Fitting a nanobody to a helical site on a core-binding domain

A surface that mixes aromatic rings, amides and charges of both signs poses a problem for any binder, which must cover the nonpolar patches while replacing the water that the polar groups lose. The target, a core-binding (CB) domain-containing protein from Oscillospiraceae, presented such a site, built mostly from helices.

Target sequence: MEELFKEWLANHTTLSANSVYKYSRAIVSISNDMISEKVLSASLYTITSSGDLTPLIKEIYSNASFMQKDKRGNKMYSNALNHYYDFLKER

Starting nanobody: QVQLQESGGGLVQAGGSLRLSCAVSGIIVSRNNMYWYRQAPGKQRELVAIIIRGGLTVYADSAKGRFTISRDNTKNTVYLQMDNLKPEDTAVYYCNAGIDGEDYWGQGTQVTVSS

Backbone model:
Amino acid sequence: MEELFKEWLANHTTLSANSVYKYSRAIVSISNDMISEKVLSASLYTITSSGDLTPLIKEIYSNASFMQKDKRGNKMYSNALNHYYDFLKER
Amino acid sequence: QVQLQESGGGLVQAGGSLRLSCAVSGIIVSRNNMYWYRQAPGKQRELVAIIIRGGLTVYADSAKGRFTISRDNTKNTVYLQMDNLKPEDTAVYYCNAGIDGEDYWGQGTQVTVSS
């Protein structure tokens, strides 16, 4: 899924190559943190539909550790989630 | 240019209600995460509520059950309905969006809750 997401970002957005890489890796970082927090059981890259992603997004945003991480990252992680949602919805 | 302009603040008695508005231009509110923050005197700015693109809503613990974030896509406007207000809700309330490295803030609207 990560390679498909990177290809989709490069072809459907005006993001730079560096931003495409950063967002694709941000999904890994969110996944690892949320597995450690017991919010997720597996990487978000195992989610293949936007309908399955939606309830997980709500749980992620309800996690204080995620919200602190996203604040420190100037919303990079929440923007990555929005791009991943669009990717799943449009694939 | 992106502009966010808050309105609807004011003085209200404890237990009362206010509805804040954020008029947005330059971005589409339904395509972005939109935020309300607040800052009380001497405190750090804190998150109050988020409306995620797609319409999901998230609230800080202090706001749950009392505040409701919503949007009107035809007016490109975000709202914060604040009910059962308490003196500790006294703050400047800010509308915010952060999009792919750009961070946009309104000027804020003062909310004052008297006991």
């Amino acid at each position: 899924m990560e390679e498909l997401f990177k290809e989709w970002l490069a072809n459907h957005t005006t993001l730079s190559a560096n931003s495409v890489y950063k967002y694709s890796r941000a999904i890994v970082s969110i996944s690892n943190d949320m597995i450690s927090e017991k919010v997720l059981s597996a990487s978000l890259y195992t989610i293949t539909s936007s309908g399955d992603l939606t309830p997980l997004i709500k749980e992620i945003y309800s996690n204080a550790s995620f919200m602190q991480k996203d604040k420190r990252g100037n919303k990079m992680y929440s923007n990555a989630l929005n791009h991943y949602y669009d990717f799943l919805k449009e694939r | 240019q992106v502009q966010l302009q808050e309105s609807g603040g004011g003085l209200v008695q404890a237990g009362g209600s206010l509805r804040l508005s954020c008029a947005v231009s330059g971005i589409i509110v339904s395509r972005n995460n939109m935020y309300w923050y607040r800052q009380a005197p001497g405190k750090q700015r804190e998150l109050v509520a988020i409306i995620i693109r797609g319409g999901l809503t998230v609230y800080a613990d202090s706001a749950k059950g009392r505040f409701t974030i919503s949007r009107d896509n035809t007016k490109n406007t975000v709202y914060l309905q604040m009910d059962n207000l308490k003196p500790e809700d006294t703050a400047v309330y800010y509308c915010n969006a952060g999009i792919d490295g750009e961070d946009y803030w309104g000027q804020g609207t003062q909310v004052t809750v008297s006991s």

Nothing was measured in a laboratory: a model predicted the structures and judged each effect from the interface. Each trial altered the best design so far, called the template. Numbering is sequential along each chain, and all mutations were in the nanobody.

Trial 1. Proline in place of Ile50, with glutamine in place of both Val58 and Gly98, scored far below the starting design. The two CDR2 residues had rested against target Tyr61, while Gly98 in CDR3 had grazed target Lys75 and Asn79. No reliable complex emerged, so lost nonpolar contact and crowding both remained possible causes.

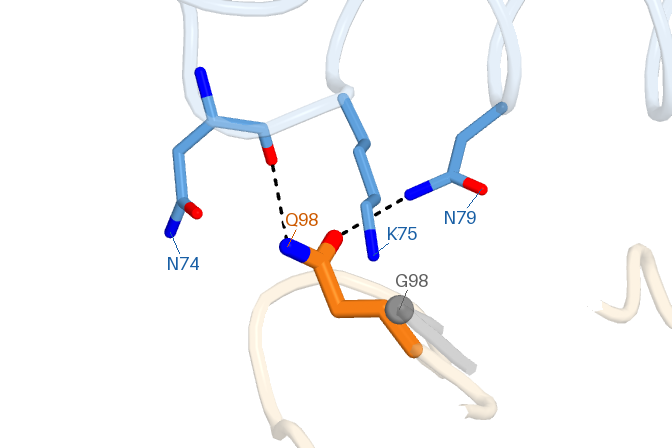
Glutamine in place of Gly98 near target Asn74, Lys75 and Asn79, with the old residue gray, the new orange and the target's blue. These views use one predicted model apiece and draw its polar contacts as dashes; only those that persist from model to model count as bonds in the text.

Trial 2. Isoleucine in place of Val58 and aspartate in place of Glu102 outperformed the template in silico. Position 58 still lay against target Tyr61, and neither acid at 102 made a lasting contact. The extra carbon may have covered the ring better, although its effect was not isolated. Both mutations were carried forward.

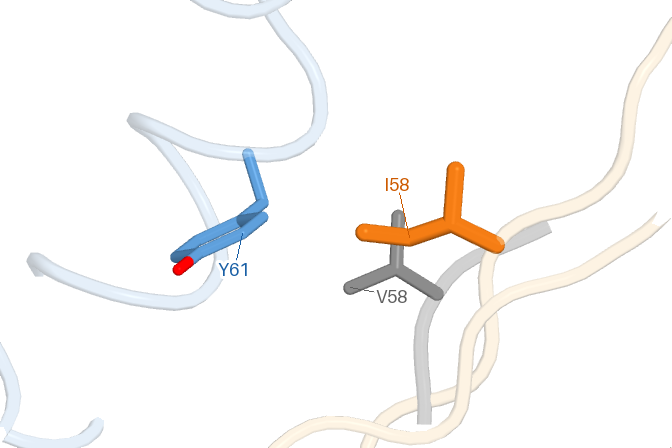
Isoleucine in place of Val58, beside target Tyr61.

Trial 3. With asparagine in place of Arg53 and leucine in place of Ile58, the predicted effect was positive. Position 53 exchanged a salt bridge to target Asp86 for a hydrogen bond, while still engaging target Asn82 and Tyr85. Leu58 stayed on target Tyr61, and the backbone of nanobody Arg31 replaced Asn33 in bonding to target Asn82. A compact amide perhaps suited this polar patch better than a long, flexible cation. This variant became the template.

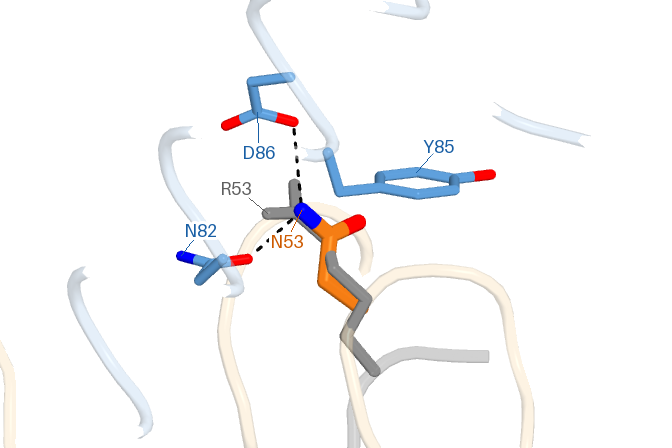
Asparagine in place of Arg53, with target Asn82, Tyr85 and Asp86.

Trial 4. Arginine in place of Asn53 and glutamine in place of Ile99 made the nanobody much less likely to bind, by the model. The salt bridge to target Asp86 returned, and position 99 remained peripheral. However, nanobody Arg31 lost its bonds to target Asn82 and Glu90, and Gly98 its backbone bond to target Asn79. The restored ion pair apparently could not compensate.

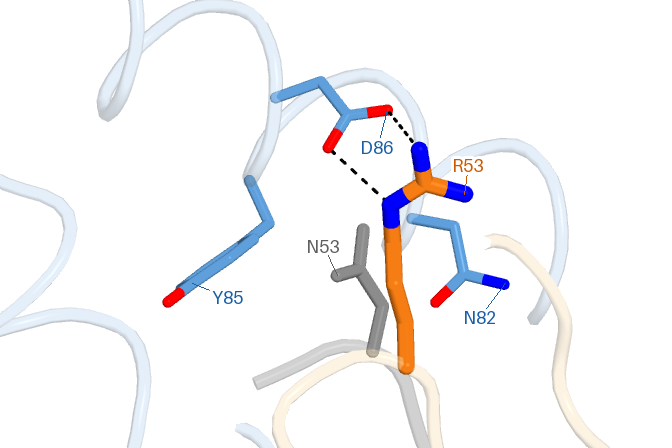
Arginine in place of Asn53, with target Asn82, Tyr85 and Asp86.

Trial 5. Threonine in place of Asn53, glutamate in place of Gly54 and threonine in place of Ala97 were predicted to be severely damaging. Glu54 reached target Ile57 and Tyr85, but Thr53 held only target Asn82, and Thr97 had no stable partner. Losing the bond to target Asp86 while adding an acid nearby may have been costly.

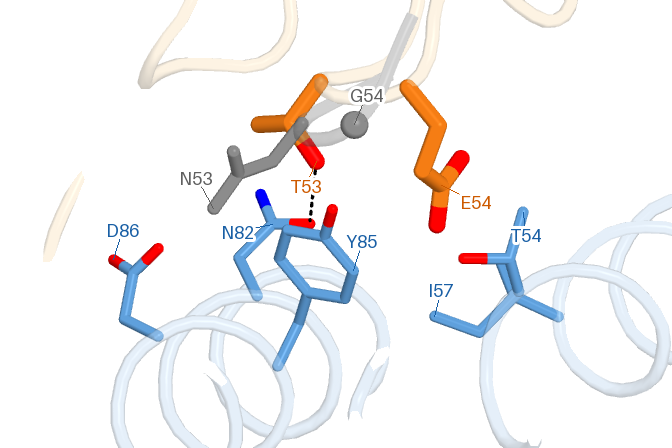
Threonine in place of Asn53 and glutamate in place of Gly54, with target Ile57, Asn82, Tyr85 and Asp86.

Trial 6. A variant with serine in place of both Asn33 and Asn53 greatly underperformed in silico. The amides had hydrogen-bonded to the target, Asn33 to Tyr61 and Asn53 to Asn82 and Asp86. Serine may have been too short for these bonds, but the modelled complex was too uncertain to tell.

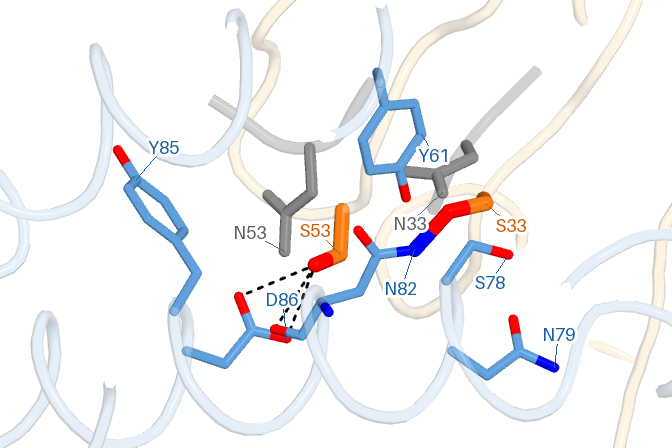
Serine in place of Asn33 and Asn53, with target Tyr61, Asn82 and Asp86.

Trial 7. Tyrosine in place of Asn53 and tryptophan in place of Asp100 had a strongly negative predicted effect. Tyr53 kept a bond to target Asp86. The indole spread across the target from Ser19 and Lys22 to Met76 and Asn79, but the aspartate's hydrogen bonds to target Tyr23 and His83 disappeared, as did nanobody Arg31's salt bridge to target Glu90. Broader contact seemed a poor substitute for matched polar groups.

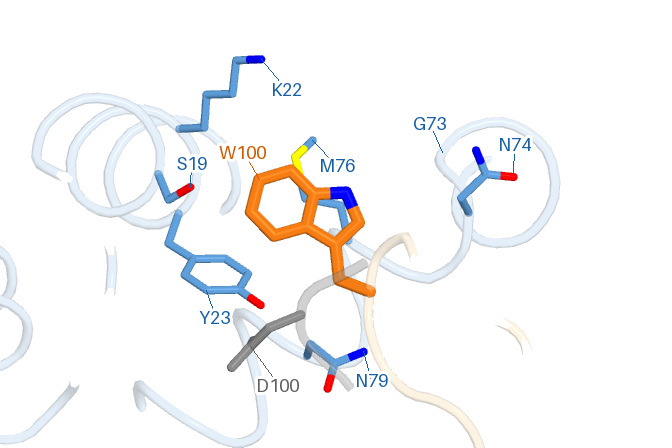
Tryptophan in place of Asp100, with target Ser19, Lys22, Tyr23, Met76 and Asn79.

Trial 8. With tyrosine in place of Ile52 and glutamine in place of Ile99, the design scored far below the template. Ile52 had leaned on target Ile57 and Tyr61, whereas Ile99 had only brushed target Asn79. The model could not place the variant reliably. Gln99 had also appeared in trial 4, so the bulky tyrosine could not be singled out.

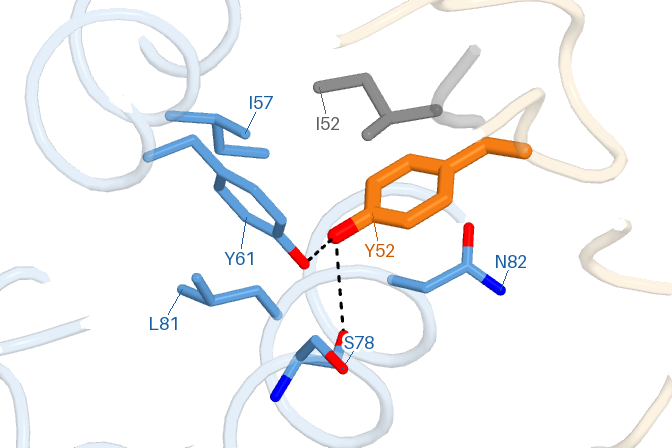
Tyrosine in place of Ile52, with target Ile57, Tyr61 and Asn82.

Trial 9. Tryptophan in place of Ile52, arginine in place of Asn53 and valine in place of Leu58 underperformed in silico. Trp52 met target Tyr61, Met67 and Ser78, and Arg53 paired with target Asp86. Yet Val58 scarcely reached target Tyr61, and nanobody Arg31 again released target Asn82 and Glu90. These losses may have outweighed the new contacts.

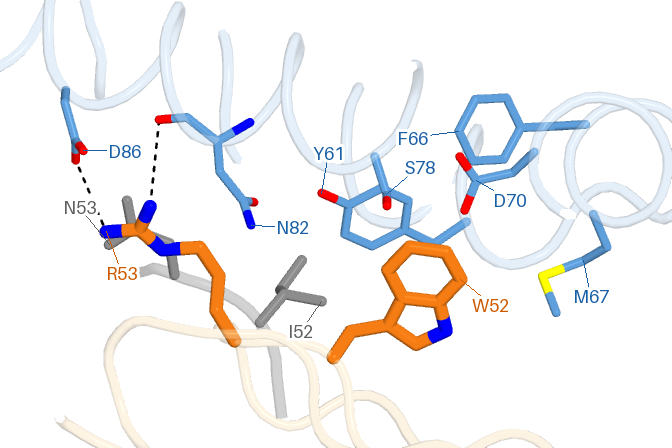
Arginine in place of Asn53 and tryptophan in place of Ile52, with target Tyr61, Met67, Asn82 and Asp86.

Trial 10. Arginine in place of Gly98 and isoleucine in place of Gly101 were predicted to be highly damaging. The Gly98 backbone had bonded to target Asn79, while Gly101 had no regular partner. Bulk and positive charge near target Lys75 were plausible liabilities, although no dependable structure showed this.

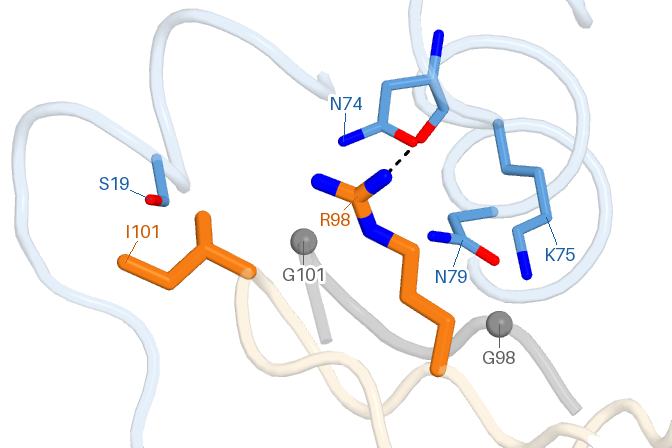
Arginine in place of Gly98 and isoleucine in place of Gly101, with target Ser19, Asn74, Lys75 and Asn79.

Trial 11. For threonine in place of both Asn53 and Asp103, the predicted effect was large and negative. The binding arrangement was unresolved. Neutral threonine could not have reproduced the salt bridge from Asp103 to target Lys75, and the bonds from Asn53 to target Asn82 and Asp86 were also at risk.

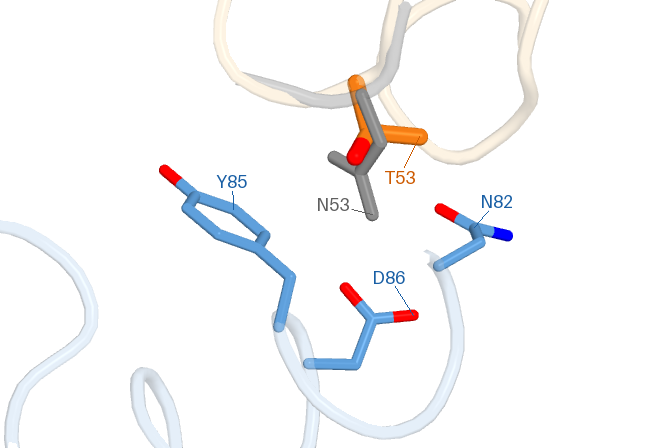
Threonine in place of Asn53, superimposed on the template's pose, with target Asn82, Tyr85 and Asp86.

Trial 12. Serine in place of Asn33 and aspartate in place of Gly98 left the design far less likely to bind, by the model. Asp98 gained a salt bridge to target Lys75 and bonded to target Asn79, while position 33 switched from target Tyr61 to Asn82. The nanobody shifted, parting its Ile52 from target Tyr61 and its Arg31 from target Glu90. Local gains apparently came at the expense of overall fit.

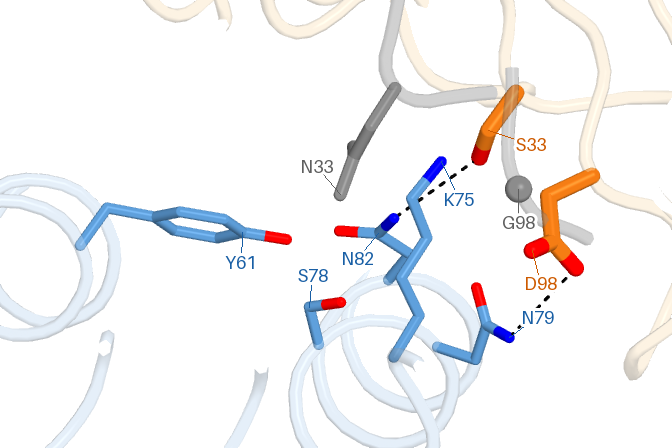
Aspartate in place of Gly98 and serine in place of Asn33, with target Tyr61, Lys75, Asn79 and Asn82.

Trial 13. Valine in place of both Ile50 and Ile52, with threonine in place of Gly54, was predicted to be advantageous. Val50 withdrew from target Tyr61, but Val52 stayed, nanobody Leu56 joined it, and the new threonine settled against target Tyr85. Target Asn82 regained its hydrogen bond with nanobody Asn33 and lost those with Arg31 and Asn53. Smaller aliphatic groups may have let CDR2 sit more snugly. All three mutations entered the template.

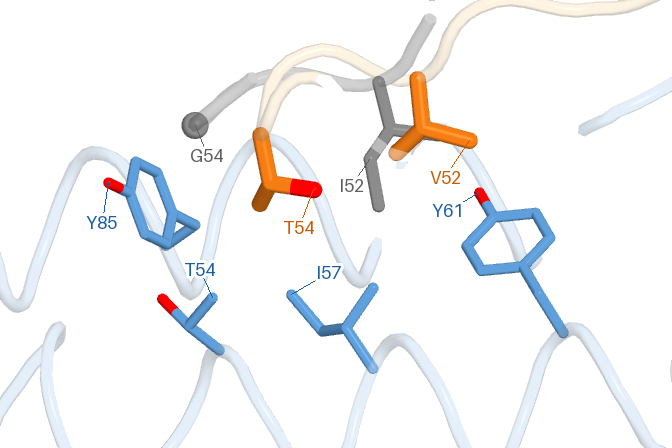
Valine in place of Ile52 and threonine in place of Gly54, with target Ile57, Tyr61 and Tyr85.

Trial 14. Lysine in place of Arg31 and phenylalanine in place of Tyr35 scored far below the new template. Arg31 had bridged target Asp86 and Glu90, and Tyr35 had lain against target Lys75. Since both charge and ring were preserved, the forked guanidinium or the hydroxyl probably mattered, but no trustworthy complex was available to distinguish them.

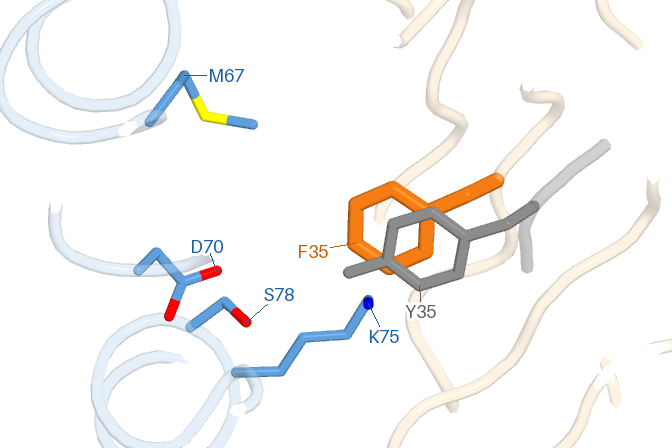
Phenylalanine in place of Tyr35, with target Met67, Asp70, Lys75 and Ser78.

Trial 15. Arginine in place of Tyr35, phenylalanine in place of Leu58 and glutamate in place of Asp100 underperformed heavily in silico. The mutations put a cation where a ring had met target Lys75, enlarged the partner of target Tyr61 and Met67, and lengthened the acid that had bonded to target Tyr23 and His83. With the nanobody's placement uncertain, any could have been responsible.

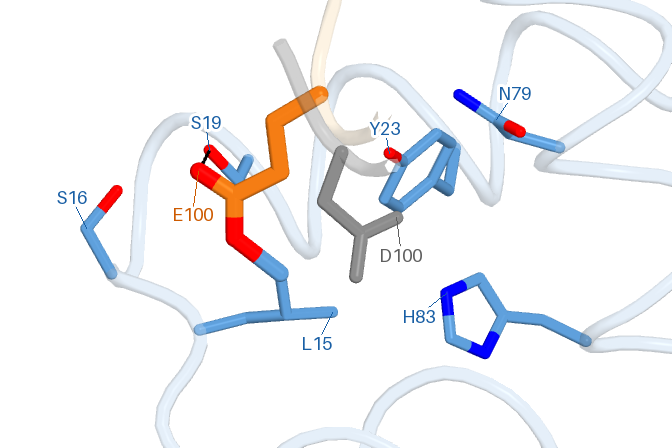
Glutamate in place of Asp100, with target Leu15, Tyr23 and His83.

Trial 16. Tryptophan in place of Tyr35 and arginine in place of Gly98 had a sharply negative predicted effect. The old residues had contacted target Lys75 and Asn79, respectively. Their larger replacements may have overfilled this region, and the model found no convincing fit.

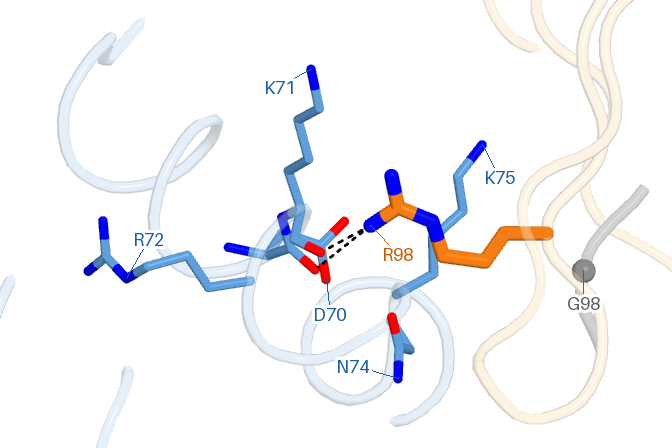
Arginine in place of Gly98, with target Asp70, Asn74 and Lys75.

Trial 17. With serine in place of Asn33, tyrosine in place of Gly98 and methionine in place of Gly101, binding was much less likely, by the model. Asn33 had bonded to target Tyr61 and Asn82, Gly98 had bonded to target Asn79, and Gly101 had skimmed target Tyr23. New contacts could not be assigned, but the result fitted a preference for glycine at 98, where no variant with a replacement had fared well.

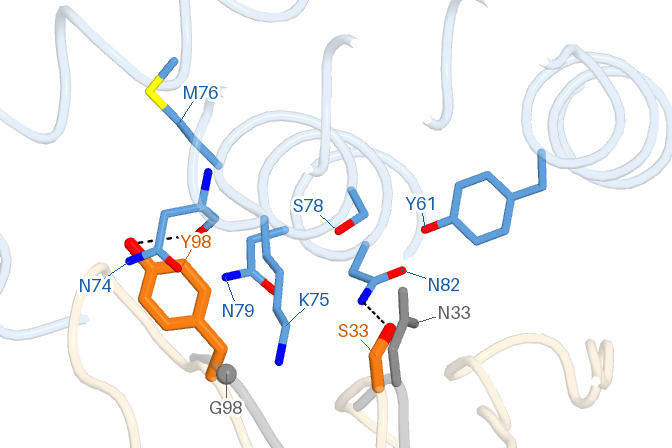
Tyrosine in place of Gly98 and serine in place of Asn33, with target Tyr61, Lys75, Asn79 and Asn82.

The best design came from trial 13 and carried Val50, Val52, Asn53, Thr54, Leu58 and Asp102. It scored far above the start, with a confidently predicted interface.

Final nanobody: QVQLQESGGGLVQAGGSLRLSCAVSGIIVSRNNMYWYRQAPGKQRELVAVIVNTGLTLYADSAKGRFTISRDNTKNTVYLQMDNLKPEDTAVYYCNAGIDGDDYWGQGTQVTVSS

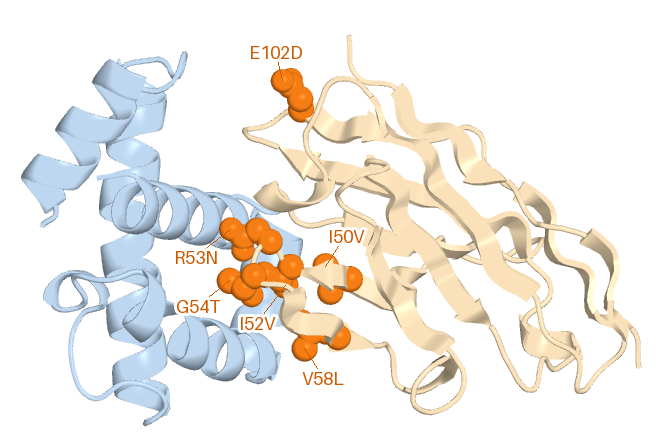
The final complex, with the target pale blue, the nanobody pale orange and the side chains that differ from the start as orange spheres.

Because mutations always came in groups, preferences at single positions remained inferences. In CDR2, where the gains clustered, the predictions favored aliphatic side chains around target Tyr61 (Val52, Leu56 and Leu58) and compact polar ones beside target Asn82 and Tyr85 (Asn53 and Thr54). In CDR1, they favored keeping Arg31 for target Asp86 and Glu90, the Asn33 amide for target Tyr61 and Asn82, and the Tyr35 ring against target Lys75. In CDR3, they favored keeping Asn96 and Asp103 for that same lysine, Gly98 for its backbone bond to target Asn79, and the short acid Asp100 for target Tyr23 and His83. They disfavored combinations that put aromatic bulk at nanobody positions 52, 53, 58 or 100, added a side chain at 98, or shortened Asn33.